# Nanobody side chains at a strand and helix of acylphosphatase

A protein surface that mixes charged and nonpolar groups poses a chemical problem: a binder must cover the nonpolar atoms without leaving charges or backbone groups stripped of water and unpaired. Here that surface is a strand and its neighbouring helix on an acylphosphatase from Methylocystaceae, and the binder is a nanobody.

Target sequence: MSRRIVRFFVAGRVQGVGFRNFLVREANARSLDGWTRNRADGSVETLVAGPEQDIAAFLAAAARGPSASRVDRLWEAPAEADALSGVEGFGMAATF

Starting nanobody: ELQLVESGGGLVQAGGSLTVSCAASGFSGRILYMGWSRQAPGKERELVAGILSYGYIIYADTVKGRFTISRDNAKNTLYLQMNSLKPEDTAMYYCARTVYNEEREERKDYWGQGTQVTVSG

Co-folded model of the target and the binder:
């Protein structure tokens, strides 16, 4: 129904374990837009947009992660209302 | 310094219910995450349920529909109501918080010492 933009981070054993590829597959399965990237502090940052129900399901999938991962915590951060203007599809972004 | 103390663990029969709680005291900053994780013997720690700062609540698939996370801001306490318990839910249950300290511009993780839940039967 309403479209949301959510920025969130996952921490734990989440880099080098296929986490971003996992998120790309989960987001594409739900036709969500956005991107995911590794951060220098070891977390994985994701910006995602779509219907709230699909974002909630995506967050649940992110909390589980791929089999080689261990997610210890997740948190949200502010996102600009227009952060994904003109963006369609979900992919990886450069490490930041 | 923020301190987290879990309580409410114990022995319960399969099919039963139990509520564990996590009281927080000391320093308070901007809370980014509050949640429960568990570790069963011989297994890695797994996230069970969490509350994110902007309103999302997440549950592990294995507990969805049976467990409910909630909080009481006045008591600074996080709860996990566990219903329809199974032997597979036997684990040490830990609460955790991620807090942002604006003065130091740091995120910091706090973990409790855990409370044991044992489901027999």
């Amino acid at each position: 129904m309403s479209r949301r933009i959510v920025r969130f981070f996952v921490a734990g054993r989440v880099q080098g374990v296929g986490f971003r590829n996992f998120l790309v597959r989960e987001a594409n399965a739900r036709s969500l837009d956005g991107w995911t990237r590794n951060r220098a502090d070891g977390s994985v940052e994701t910006l995602v947009a779509g219907p709230e129900q699909d974002i909630a399901a995506f967050l649940a999938a992110a909390a589980r992660g791929p089999s080689a991962s261990r997610v210890d915590r997740l948190w949200e951060a502010p996102a600009e209302a227009d952060a994904l203007s003109g963006v369609e599809g979900f992919g990886m972004a450069a490490t930041f | 310094e923020l301190q987290l103390v879990e309580s409410g663990g114990g022995l319960v029969q399969a099919g039963g219910s139990l509520t564990v709680s996590c009281a927080a005291s000391g320093f308070s900053g901007r809370i980014l995450y509050m949640g429960w994780s568990r570790q069963a013997p011989g297994k890695e720690r797994e996230l069970v349920a969490g509350i994110l700062s902007y309103g999302y609540i997440i549950y592990a698939d294995t507990v969805k529909g049976r467990f409910t996370i909630s909080r009481d801001n006045a008591k600074n306490t996080l709860y996990l109501q566990m219903n329809s318990l199974k032997p597979e839910d036997t684990a040490m249950y830990y609460c955790a918080r991620t807090v942002y300290n604006e003065e130091r511009e740091e995120r910091k993780d706090y973990w409790g010492q855990g409370t044991q839940v044992t489901v027999s039967g």

All structures here are predicted, and every binding outcome is computed from them rather than measured. Residues are numbered sequentially along each chain, not by an antibody scheme.

Step 1. L32->E, in CDR1, is predicted to be strongly deleterious. The leucine rests against the target's W75, whereas the glutamate variant cannot be placed reliably on the target. Putting a charge at a nonpolar contact may be costly in this design, but there are no trustworthy new contacts to check.

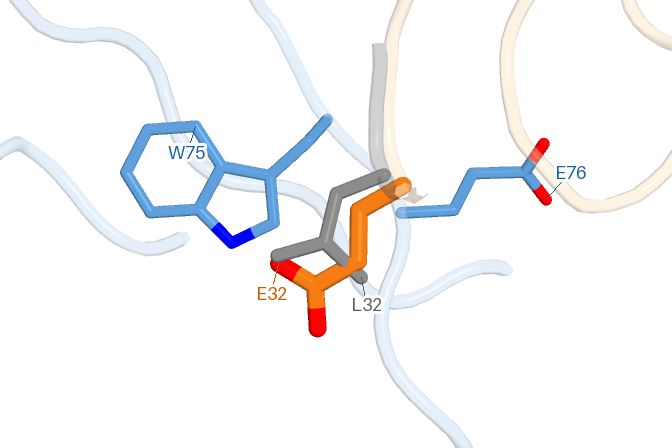
L32->E beside target W75 and E76, with the old side chain in gray, the new one in orange and target residues in blue. Only one of the repeated predictions is pictured each time, with dashes for its possible hydrogen bonds; the text goes by what most predictions agree on, which may be fewer bonds.

Step 2. With Y33->L, also in CDR1, predicted affinity falls. The tyrosine lies against target R73 and L74, and with leucine the binding geometry becomes uncertain. A branched aliphatic group may be a poor substitute for a broad ring against this strand.

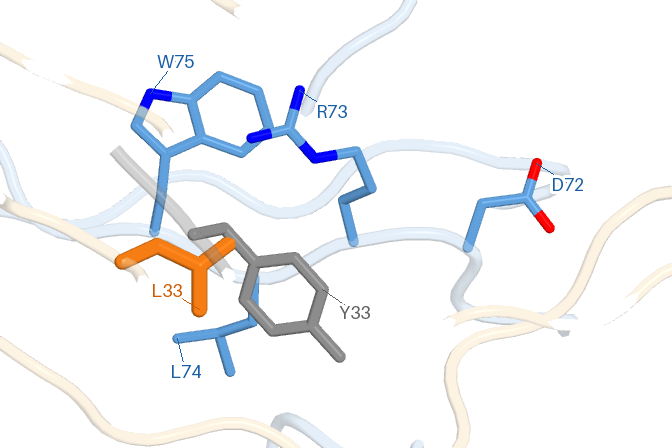
Y33->L with target D72, R73, L74 and W75.

Step 3. Y54->S, in CDR2, is predicted to be beneficial and becomes the current lead. The tyrosine touches target E76, A77 and P78, and its backbone hydrogen-bonds to E76. Serine gives up the packing, keeps the backbone bond and adds a side-chain hydrogen bond to E76. Elsewhere, binder L52 reaches target L59, while binder R45 loses both a like-charge approach to target R70 and a salt bridge with target D72. A smaller residue may let the nanobody settle more comfortably.

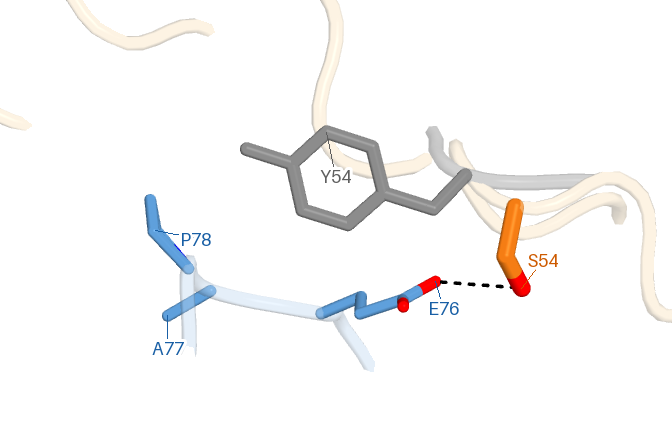
Y54->S near target E76, A77 and P78.

Step 4. The Y33->R variant is expected to be a much weaker binder. In the current lead the tyrosine contacts target L74 and W75, while arginine yields no dependable model of the complex. A flexible, charged chain probably suits these nonpolar neighbours poorly.

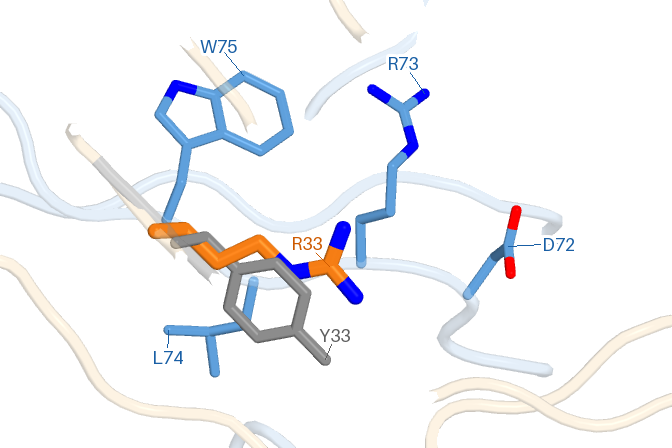
Y33->R alongside target D72, R73, L74 and W75.

Step 5. S54->G is predicted to be neutral, so serine stays. Glycine retains the backbone hydrogen bond to target E76 but has no hydroxyl for the second bond. This suggests that step 3 owes more to removing the tyrosine's bulk than to adding a hydrogen bond.

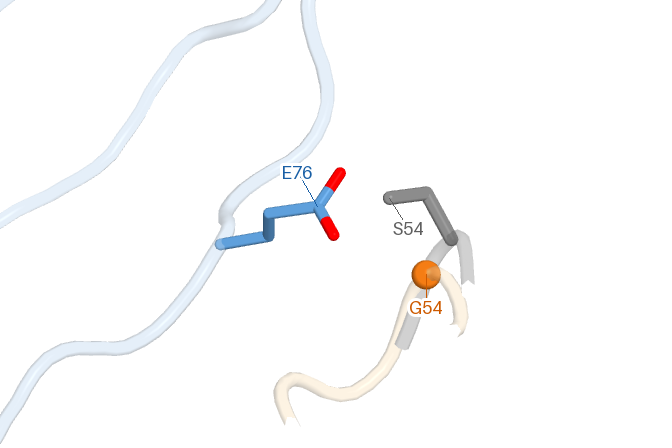
S54->G next to target E76.

Step 6. T98->W, in CDR3, is disfavored by the calculation. Threonine touches target W75, and tryptophan extends that contact to R73, but binder Y33 loses its hold on target L74. The large ring may gain its contact at a neighbour's expense.

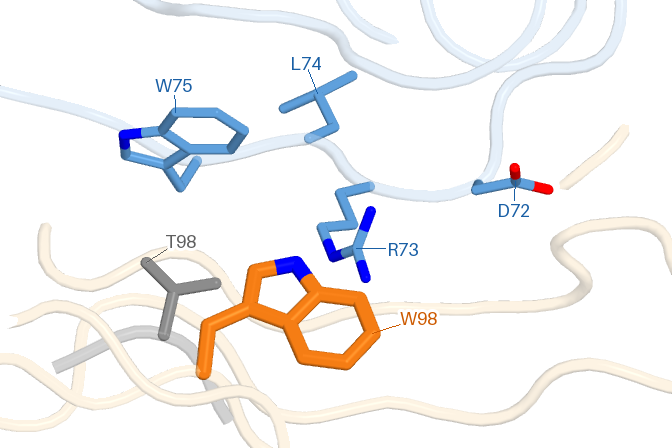
T98->W with target D72, R73, L74 and W75.

Step 7. D109->S, in CDR3, leaves predicted affinity about the same and is not carried forward. Aspartate forms a salt bridge with target R73, whereas serine only rests against it. Meanwhile, binder L52 and S53 gain contacts with target E76. Either these compensate, or the salt bridge contributes little, as is common where water competes for the charges.

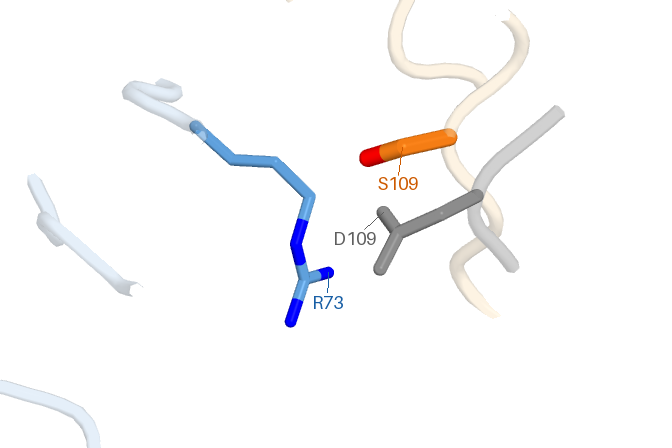
D109->S beside target R73.

Step 8. Predicted affinity rises with I58->V, in CDR2, and the replacement joins the current lead. Isoleucine contacts L59 and A63 on the target's helix and L74 on its strand. Valine, one carbon smaller, keeps just the helix contacts. It may fit the space more easily, though the contacts alone do not explain the gain.

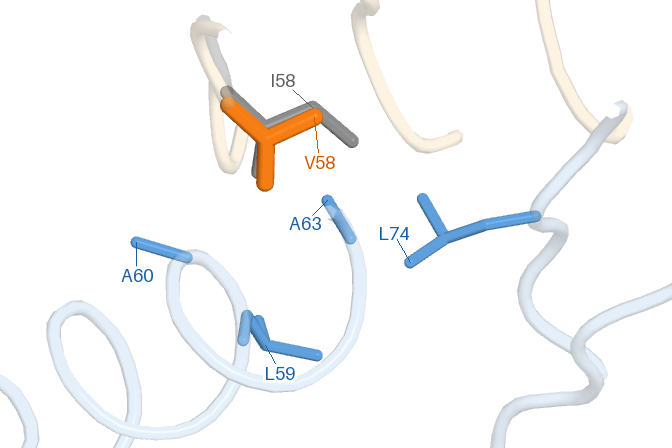
I58->V among target L59, A60, A63 and L74.

Step 9. R107->E, in CDR3, is predicted to diminish binding sharply. Arginine lies against target W75 and forms a salt bridge with target D41. Glutamate loses the bridge and only grazes the ring. Both the charge reversal and the lost packing could contribute, and this step cannot separate them.

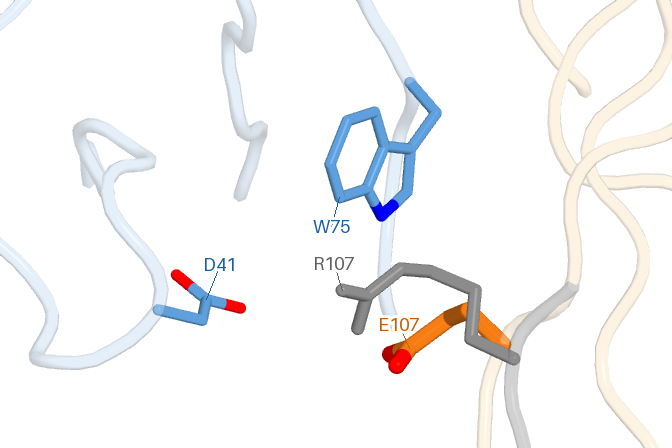
R107->E with target D41 and W75.

Step 10. L32->E, now made in a design carrying S54 and V58, is predicted to boost binding greatly and is kept. Leucine touches only target W75. Glutamate preserves that contact, also meets target E76 and forms a backbone-to-backbone hydrogen bond with it. Binder S53 gains hydrogen bonds to E76 too, and binder R30 reaches target P78, although the salt bridges from binder E44 to target R13 and from binder R107 to target D41 disappear. Closer pairing with the strand plausibly outweighs those losses. The contrast with step 1 suggests that this arrangement depends on S54, V58 or both, so a replacement must be judged in its sequence context.

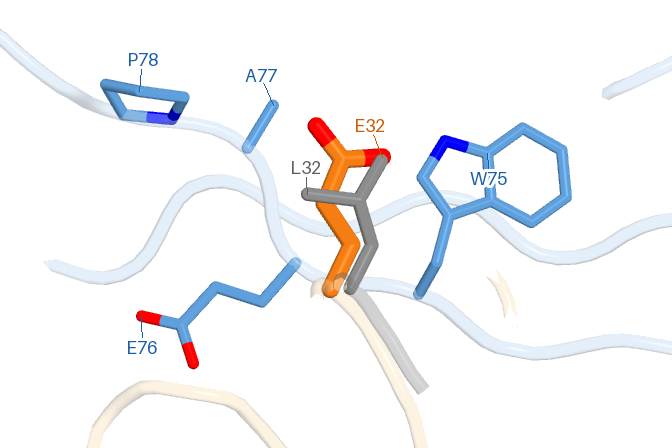
L32->E alongside target W75, E76, A77 and P78.

Step 11. With R107->S, predicted affinity falls steeply. Arginine covers target W75, while serine makes no lasting contact with the target, and binder R30 and V58 also lose contacts. Since the current lead already lacks the bridge to target D41, arginine's value probably lies in its contact with the tryptophan.

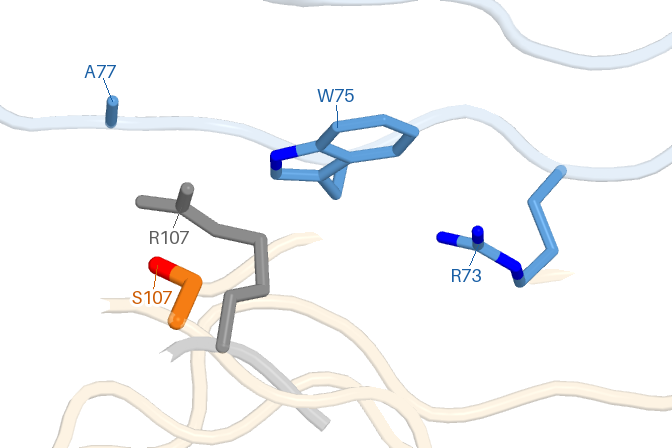
R107->S near target R73, W75 and A77.

Step 12. S53->T, in CDR2, is predicted to be deleterious. Serine hydrogen-bonds to target E76 through both backbone and side chain. Threonine keeps the backbone bond but exchanges the other for simple packing. Its extra methyl group may turn the hydroxyl away from the carboxylate.

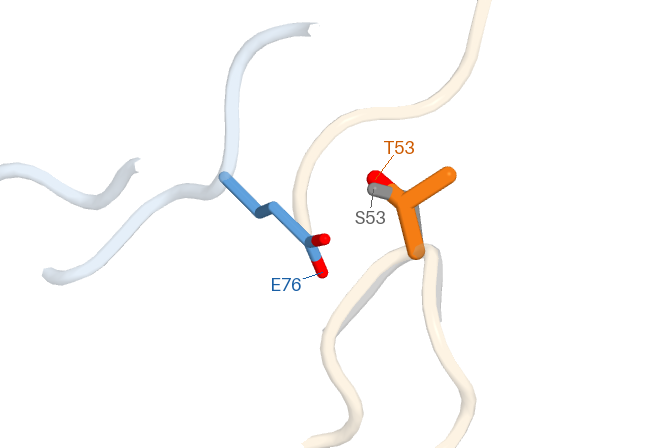
S53->T beside target E76.

Step 13. The calculation strongly disfavors S54->R. Arginine retains serine's backbone bond to target E76, forms a salt bridge in place of the hydroxyl's bond, and hydrogen-bonds to the backbone of target I5. However, binder E32 loses its backbone pairing with E76, and binder R30 leaves target P78. As with tyrosine, bulk here seems to cost more than its local contacts repay.

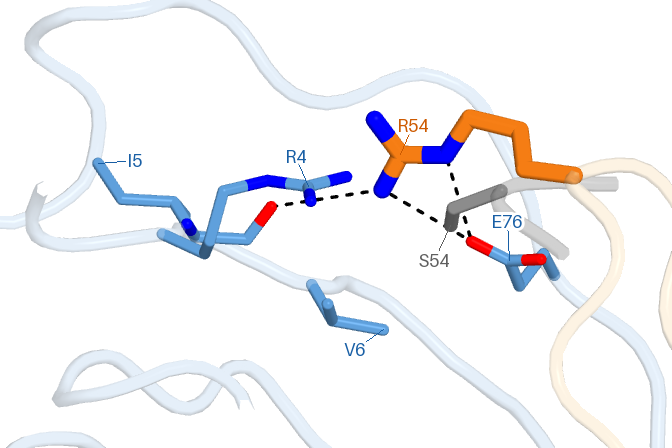
S54->R with target R4, I5, V6 and E76.

Step 14. T98->W, repeated on the current lead, is expected to give a much weaker binder. Beyond threonine's contact with target W75, tryptophan touches target R73 and hydrogen-bonds to the backbone of L74. Yet binder E32 no longer packs against target E76, nor binder L52 against W75. Again, the ring appears to disturb the surrounding fit.

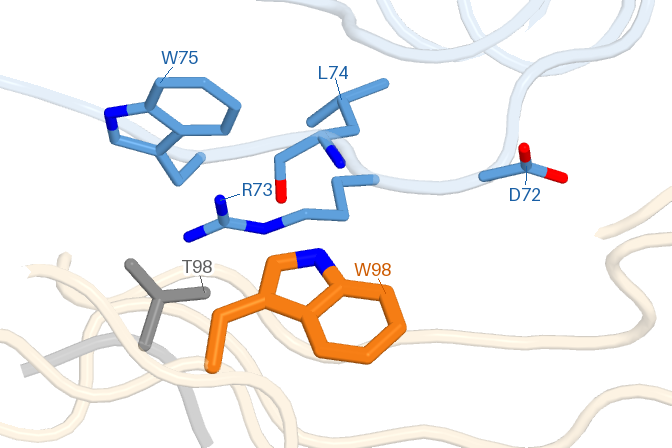
T98->W beside target D72, R73, L74 and W75.

Step 15. R107->K is predicted to be highly deleterious. Lysine keeps the positive charge and still touches target W75, but binder E32 loses its contacts with target E76, and binder R30 its contact with target P78. Charge alone thus seems insufficient. Arginine's flat guanidinium group may lie against the indole ring in a way that lysine's amine cannot.

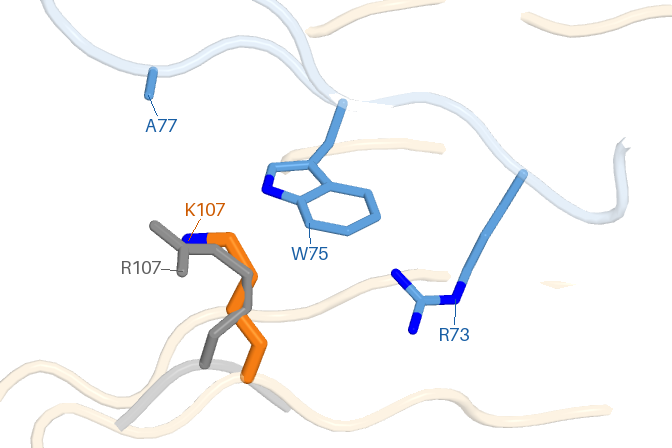
R107->K with target R73, W75 and A77.

Step 16. Y56->I, in CDR2, brings a large fall in predicted affinity. Tyrosine spans target V6 and the helix residues E52, I55, A56 and L59. Isoleucine reaches only A56 and L59, and binder V58 loses contact with target A63. This patch apparently calls for the ring's reach as well as its nonpolar character.

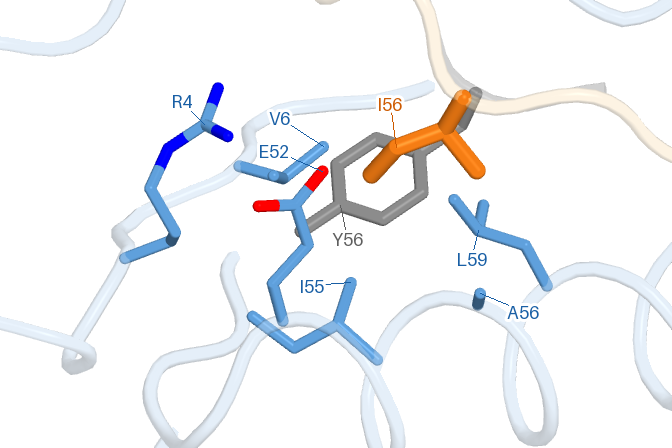
Y56->I among target R4, V6, E52, I55, A56 and L59.

Step 17. R107->D is predicted to diminish binding severely. The arginine that covers target W75 is gone, and no reliable bound arrangement emerges. A short, acidic side chain presumably offers neither the reach nor the flat cationic surface that suits a tryptophan.

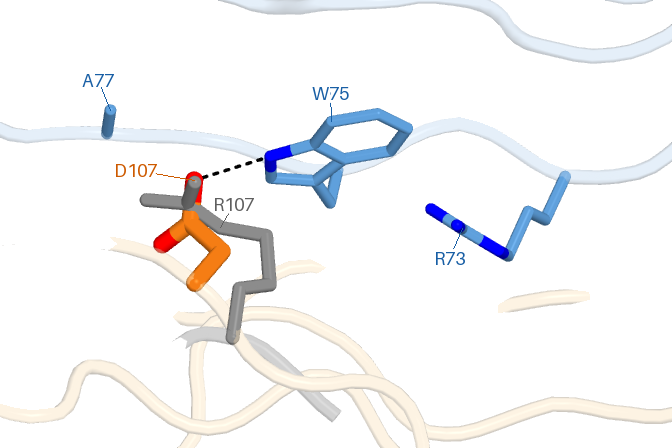
R107->D near target R73, W75 and A77.

Step 18. The T98->Y variant is expected to be a weaker binder. Tyrosine keeps threonine's contact with target W75 and adds R73, but binder E32 loses its pairing with target E76, and binder R30 parts from target P78. Like tryptophan, it seems too large to fit without shifting other contacts.

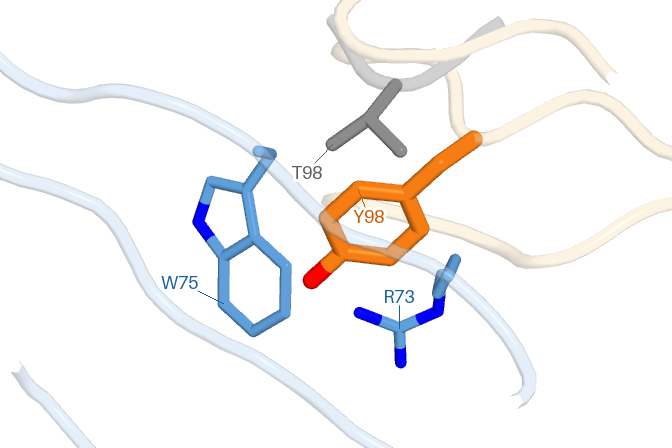
T98->Y next to target R73 and W75.

The best design overall is the one from step 10, which carries L32->E/Y54->S/I58->V. It is expected to be a much stronger binder than the starting nanobody, and its interface is modelled with confidence.

Final nanobody: ELQLVESGGGLVQAGGSLTVSCAASGFSGRIEYMGWSRQAPGKERELVAGILSSGYIVYADTVKGRFTISRDNAKNTLYLQMNSLKPEDTAMYYCARTVYNEEREERKDYWGQGTQVTVSG

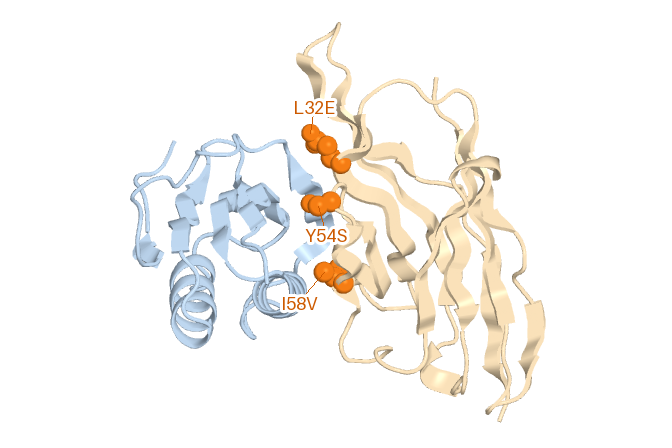
The whole final complex, with the target in pale blue, the binder in pale orange and the side chains that differ from the start as orange spheres.

The predictions favor a binder that covers the target's W75 and hydrogen-bonds closely with its E76. Around W75, they prefer tyrosine at binder position 33, compact threonine at 98 and arginine at 107, where even lysine is a poor substitute. Around E76, they favor serine at 53, a small residue such as serine or glycine at 54, and glutamate at 32, whose benefit appears with S54 and V58 already in place. Against the target's helix, they prefer a broad tyrosine at 56 and a modest, nonpolar valine at 58.

The replacements to avoid, by these calculations, are those that add bulk at binder positions 53, 54 or 98, remove the rings at 33 or 56, or displace arginine from 107. The salt bridge from binder D109 appears dispensable, and new local contacts are disfavored when they come at the expense of the fit along the target's strand.